User: The target is Clp protease-related protein At4g12060, chloroplastic-like, from Malpighiales, possibly just one domain of it.

Target sequence: MSQFYLLYPPSKGNNPSKNVTVLSTLPTKKYTSQNIPKWSARAIRSFGLGELEARKLKYPNTGTDALLMGILIEGTSPAAKFLRANGITFFKVREETVNLLGKSEMYFFSPEHPPLTEQAQRALDWAVEEKLKSGDSGEITTTHILLGTWSEKESAGRKILETLGFNDDKAKEVAESMNEDVALSFK

Starting minibinder: MSFEYFRSFIKWLIRRVLSSGSLSSEEQRRIFRELILQIASVYDGVDDEDIEAKLRLFDEARRQ

This is the structural model for those sequences.
């Protein structure tokens, strides 16, 4: 279970999404010069494509919806293939994003590099913490990003997945196909 | 797709590295550089100036 949001800078006042007392939150596994989590090339490309899609939609932020779209735009990862095999395609996800988030073309001018939402940051934190808990081998993959998106219950990416038929059983299935050593800790 | 589209990821990554409280500032900077090089290896045409620009973002964030 990922429990660390210490990567975010403190906001003015306490971070409202923090679920942690700073003094009591200790990383399960600390970075060292020899314990740096590696990202798969597909995960790196998926993230970049997601930020680009948020910009194309003129959204002010890169949310979990953008992370999800990036996975499907890249299209070659096991997570992307799993989603399509379950009828969850890029164009359906993009359509549902617009349905959920409303009139995107009339937002305030979108930044050239839309910053991550808090929820998207937590989804990435989840992906890293899950990799660290499962051991030192392998890479952070698009499956970790998908499951991190799923773990953010109120985020746009989670809601879109639910609308398109994704559920806890499918999340368990994709997690088990990843390595069977992943503990499912969704809440 | 270009390396500049990673700015939001880079900002998140900076925060992730800075919260590694067991590491010295120099170790954090070196680790951040290694991660940036890993990301850059996915793309063609990333030069030393692109890498140094990201390191400046890291150094600035560390001072805040």
């Amino acid at each position: 279970m990922s429990q660390f949001y210490l990567l975010y800078p403190p906001s003015k006042g306490n971070n409202p999404s923090k679920n942690v007392t700073v003094l009591s939150t200790l990383p399960t596994k600390k970075y060292t010069s020899q314990n740096i989590p590696k990202w798969s090339a597909r995960a790196i490309r998926s993230f970049g494509l997601g930020e680009l899609e948020a910009r194309k939609l003129k959204y002010p932020n890169t949310g979990t919806d953008a992370l999800l779209m990036g996975i499907l735009i890249e299209g070659t990862s096991p997570a992307a293939k799993f989603l399509r095999a379950n009828g969850i395609t890029f164009f359906k996800v993009r359509e549902e994003t617009v349905n959920l988030l409303g009139k995107s073309e009339m937002y305030f001018f979108s930044p050239e590099h839309p910053p991550l939402t808090e929820q998207a940051q937590r989804a990435l934190d989840w992906a890293v913490e899950e990799k660290l808990k499962s051991g030192d081998s392998g890479e952070i993959t698009t499956t970790h990003i998908l499951l991190g998106t799923w773990s953010e219950k109120e985020s746009a990416g989670r809601k879109i997945l639910e609308t398109l038929g994704f559920n806890d059983d499918k999340a368990k299935e994709v997690a088990e196909s990843m390595n069977e050593d992943v503990a499912l800790s969704f809440k | 797709m270009s390396f500049e589209y990673f700015r939001s990821f880079i900002k998140w990554l900076i925060r992730r590295v800075l919260s590694s409280g067991s590491l010295s500032s120099e170790e954090q900077r070196r680790i951040f550089r290694e991660l940036i090089l890993q990301i850059a290896s996915v793309y063609d045409g990333v030069d030393d100036e692109d890498i140094e620009a990201k390191l400046r973002l890291f150094d600035e964030a560390r001072r805040q």

Advisor: All structures and binding outcomes here are computer predictions, not measurements.

User: The first trial is E4D+Q38N. Binder E4 touches target H113, near the like-charged E112, while binder Q38 rests on target K38 and hydrogen-bonds to the W39 backbone. What happens?

Advisor: The pair is predicted to bind better and becomes the template, the design that further mutations build on. D4 and N38 keep the backbone hydrogen bonds to H113 and W39. The shorter D4 no longer sits near E112, which may ease repulsion, though neither mutation is tested alone.

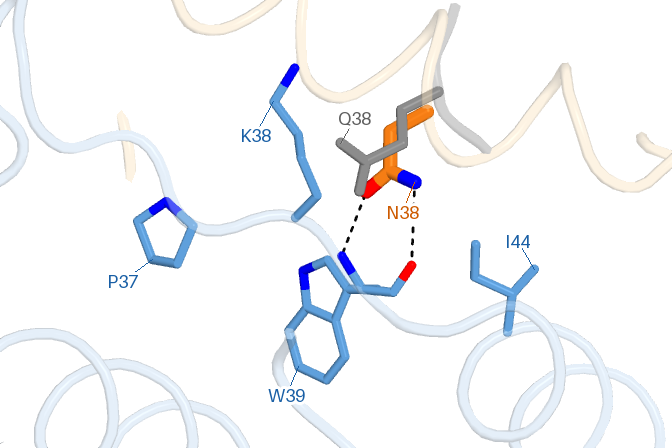
Q38N beside target K38 and W39, with the old side chain gray, the new one orange and target residues blue. Here and below, any dashes link polar atoms that lie close in one sampled model; the text follows the consensus of the predictions, so the two can differ.

User: What about F6Y? Binder F6, in the first helix, lies against target I44, F47 and G48.

Advisor: Predicted binding is about level, so the template stays. Y6 keeps those contacts and hydrogen-bonds to the I44 backbone, but binder Y43 loses I44, perhaps cancelling the gain.

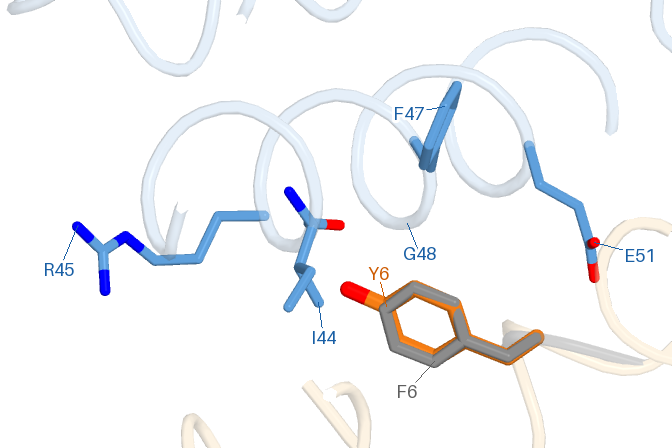
F6Y with target I44, F47 and G48.

User: And D4N+Y5H+F9V? Binder D4 bonds to target H113, Y5 touches L52, and F9 meets W39, F47 and L124.

Advisor: The model sees no real difference, and the template is unchanged. N4 only grazes H113, H5 moves onto it, and V9 retains just F47. The lost contacts seem dispensable, unless the mutations offset one another.

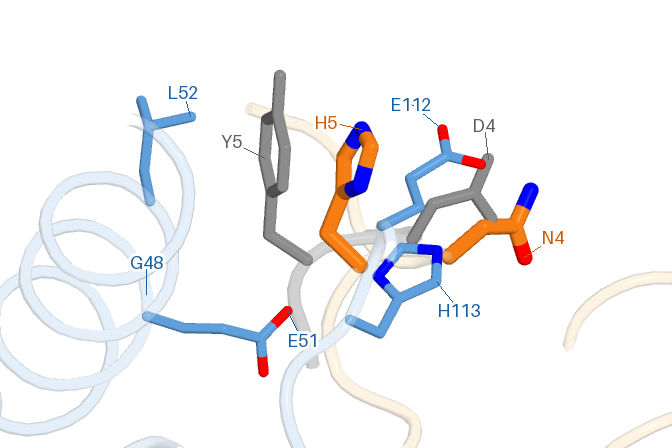
Y5H and D4N near target L52, E112 and H113.

User: How does F6W+N38D fare? Binder F6 covers target I44, F47 and G48, and N38 holds K38 and the W39 backbone.

Advisor: It is predicted to bind far worse and is dropped. W6 finds no stable contact, D38 trades the backbone bond for a salt bridge with K38, and binder R16 and V17 leave target Y31. Tryptophan may be too bulky here, but either mutation could be responsible.

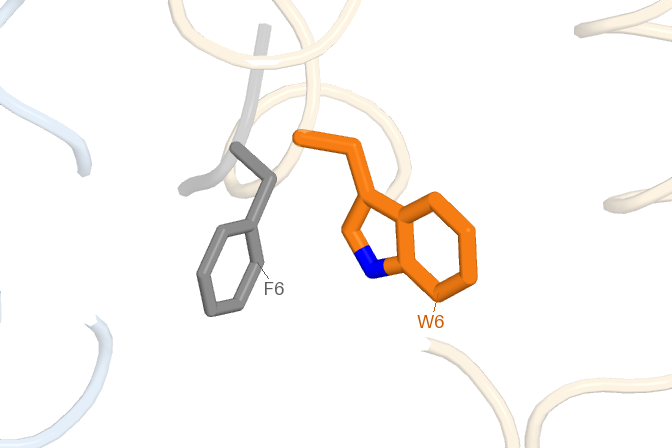
F6W, with the old binder overlaid on the new pose and no target residue close enough to draw.

User: Next is S8T+R16Q. Binder S8 bonds to target E51 and touches P115. R16 forms salt bridges with D125 and E129 and contacts K29, Y31 and V128.

Advisor: This is computed to be neutral and is not kept. T8 preserves the E51 bond and adds L116, while Q16 hydrogen-bonds to K30 and D125. Those contacts may make up for the salt bridges.

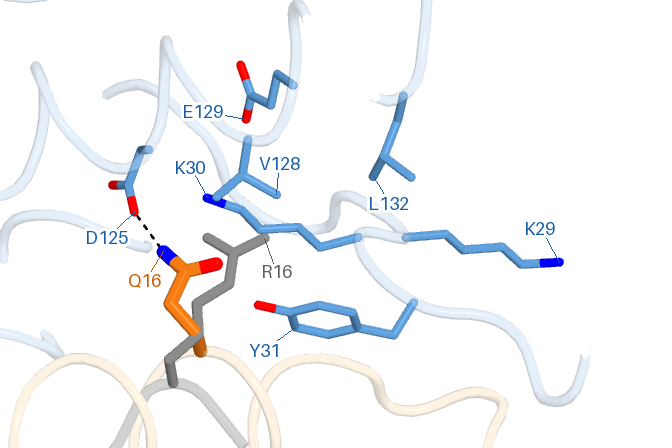
R16Q among target K30, Y31, D125 and E129.

User: What does I31F+V42L do in the second helix? Binder I31 touches target Y31 and I36, and V42 sits against A41, I44 and R45.

Advisor: It is expected to hurt binding badly, so the template stands. F31 loses Y31, L42 loses R45, and binder R16 lets go of target K29 and Y31. Larger side chains may shift the binder, though the blame cannot be divided.

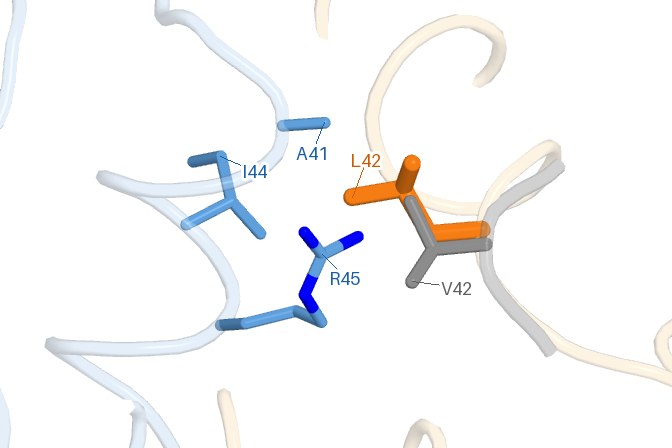
V42L beside target A41, I44 and R45.

User: And W12F? Binder W12 lies among target W39, L116, Q121, L124 and V128, and hydrogen-bonds to D125.

Advisor: The complex is predicted to be more stable, and this becomes the template. F12 gives up Q121 and the hydrogen bond but keeps the other packing. A smaller, nonpolar ring probably fits this largely hydrophobic patch better.

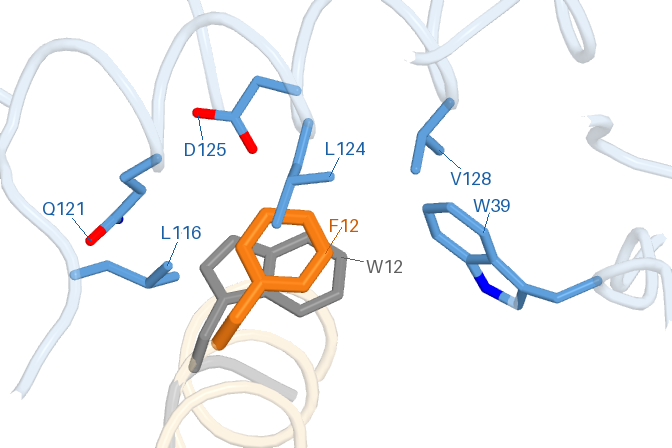
W12F among target W39, L116, L124 and V128.

User: What about D4E+Y5S+S8P? Binder D4 bonds to target H113, Y5 touches L52, and S8 hydrogen-bonds to E51.

Advisor: Predicted binding hardly moves, so none is kept. E4 retains the H113 bond and S5 makes only glancing contacts. P8 packs against E51, H113, P115 and L116, which may replace the lost hydrogen bonding.

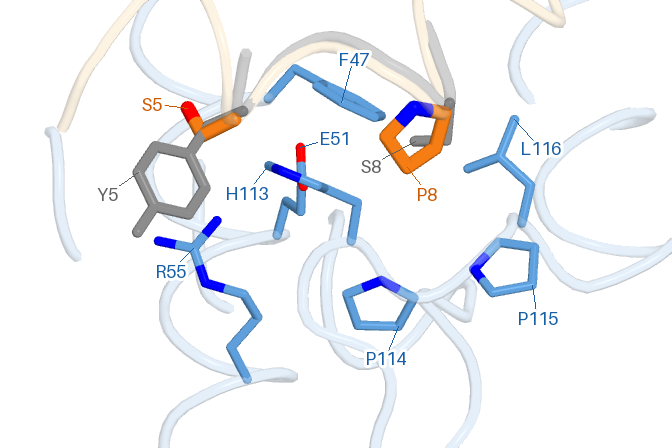
S8P and Y5S near target E51, R55, H113 and P115.

User: Then M1S+F6T+F9L? Binder M1 touches target G48, L49 and L52, F6 covers I44, F47 and G48, and F9 meets W39, F47 and L124.

Advisor: Together they are computed to be favorable, giving a new template. S1 has no lasting contact, T6 only brushes the target, and L9 keeps W39 and F47. Binder Y5 gains G48 and H113, and S8 gains F47, so shedding bulk may let the helix settle closer. No single mutation can take the credit.

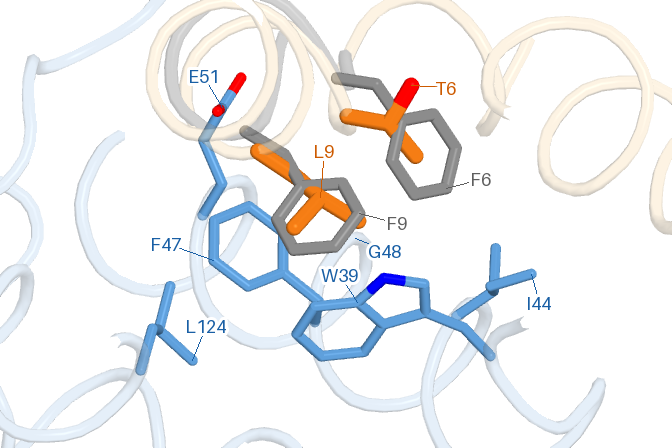
F9L and F6T near target W39, I44 and F47.

User: How about Y5R+N38P? Binder Y5 now spans target G48, E51, L52, R55 and H113, and N38 holds K38 and the W39 backbone.

Advisor: By the model, this design is far less likely to bind, and it is discarded. No reliable pose emerges, so there are no contacts to interpret. Proline could disrupt the second helix, or arginine could be repelled by R55.

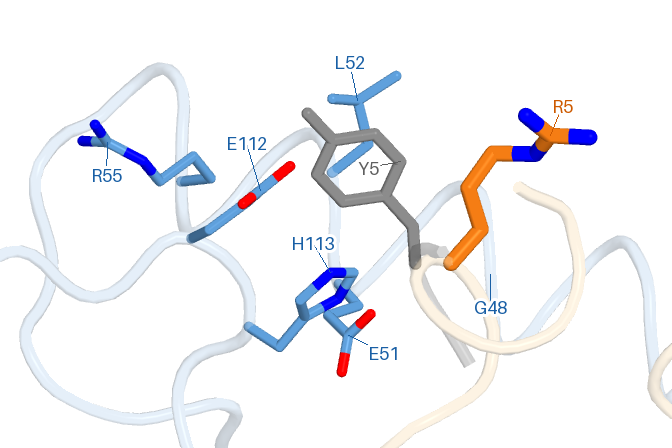
Y5R with target E51, L52, R55 and H113.

User: What does R16K do? Binder R16 pairs with target D125 and E129, touches Y31 and V128, and bonds to the K29 backbone.

Advisor: It makes little predicted difference, and R16 stays. K16 keeps D125 and V128 and adds I36, while binder V17, S19 and S20 lose contacts with target K30 or Y31. As with glutamine, the full arginine network appears optional.

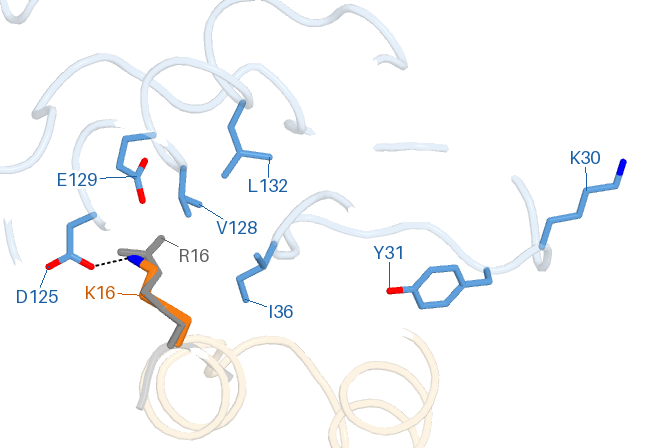
R16K near target I36, D125, V128 and E129.

User: And F12V+V42M? Binder F12 contacts target W39, L116, L124, D125 and V128, and V42 touches A41, I44 and R45.

Advisor: This is predicted to destabilize the complex greatly and is set aside. V12 reaches only L124, and M42 loses R45, as leucine did. Valine probably underfills the hydrophobic patch, although methionine may share the blame.

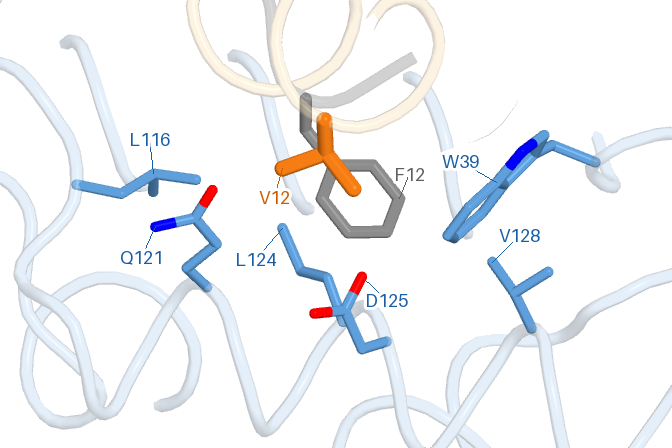
F12V among target W39, L116, L124 and V128.

User: What about T6W+R7H? Binder T6 skims target I44, F47, G48 and E51, and R7 rests on H113.

Advisor: The pair is computed to be unfavorable, so the template holds. H7 still touches H113, but binder Y5 loses it, and W6 merely grazes F47 and E51. Tryptophan again adds bulk without packing, a plausible but unisolated cause.

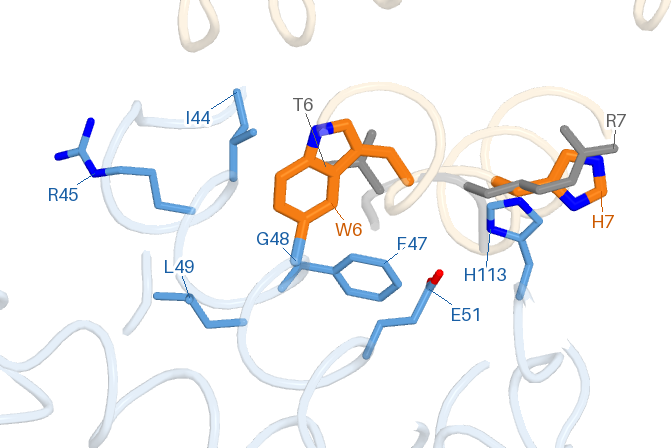
T6W and R7H near target F47, E51 and H113.

User: How does R7E+S20D fare? Binder R7 touches target H113, and S20, in a loop, packs against Y31 and bonds to its backbone.

Advisor: Binding is predicted to be much the same, and neither is adopted. E7 keeps H113 and gains a backbone hydrogen bond with E51. D20 nearly loses contact, and binder R16 and S19 release target K29 to Y31, suggesting that this loop tolerates a looser hold.

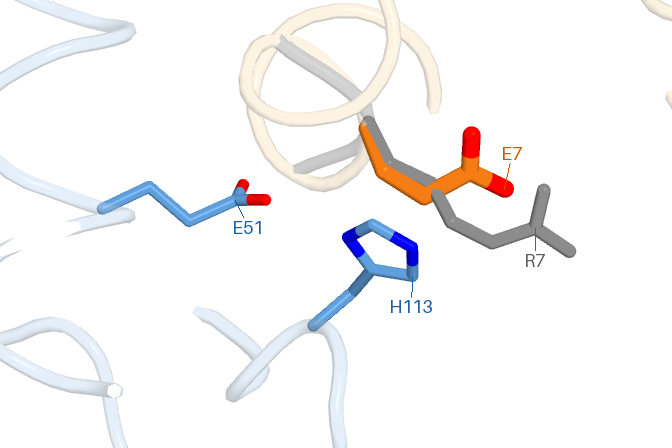
R7E beside target E51 and H113.

User: And N38F? Binder N38 lies against target K38 and hydrogen-bonds to the W39 backbone.

Advisor: It is expected to hurt binding and is not kept. F38 touches K38 and I44, but its ring cannot make the hydrogen bond. Binder L13 also loses W39, and R16 and S19 lose their bonds to K29 and K30. The amide likely helps position the binder.

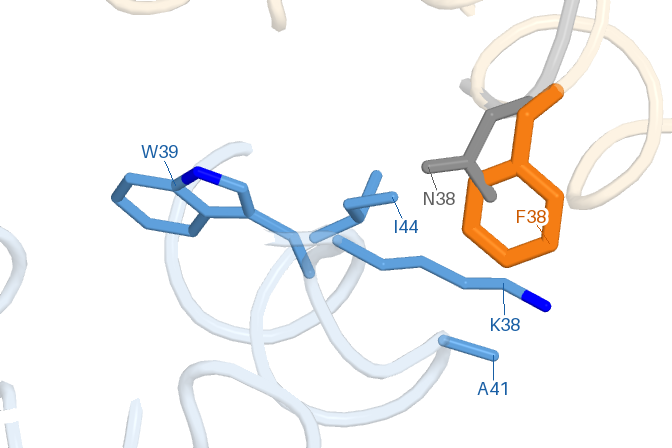
N38F near target K38, W39 and I44, with the old binder overlaid on the new pose.

User: Which design is best overall, and what does this target want?

Advisor: The best carries M1S+E4D+F6T+F9L+W12F+Q38N and is predicted to bind far better than the start, with a confidently modelled interface.

Final sequence: SSFDYTRSLIKFLIRRVLSSGSLSSEEQRRIFRELILNIASVYDGVDDEDIEAKLRLFDEARRQ

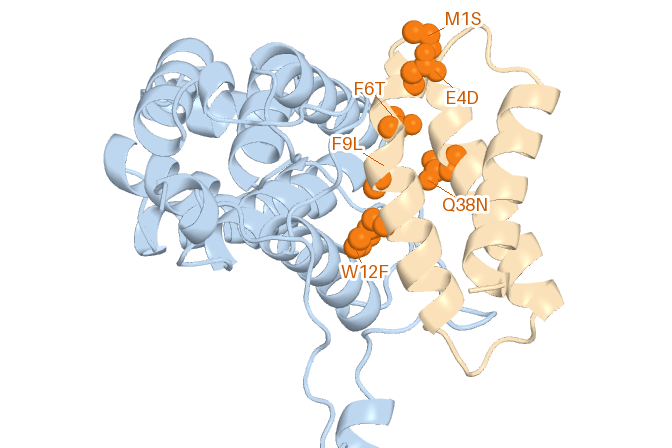
The final complex, with the target pale blue, the binder pale orange and the changed side chains as orange spheres.

The predictions favor phenylalanine at binder position 12, against target W39, L116, L124 and V128, and an amide at 38 that bonds to the W39 backbone. They also favor keeping compact V42 against target A41, I44 and R45. Along the first helix, the best design has short D4 at target H113 and modest T6 and L9 near F47, though these arrive in combinations. Binder R16 pairs with target D125 and E129, but lysine or glutamine can serve, and positions 8 and 20 also look tolerant.

The clearest things to avoid are changes that remove the hydrogen bond at binder position 38. Tryptophan at 6, valine at 12, Y5R and larger residues at 31 or 42 are also suspect, though each appears only alongside another mutation.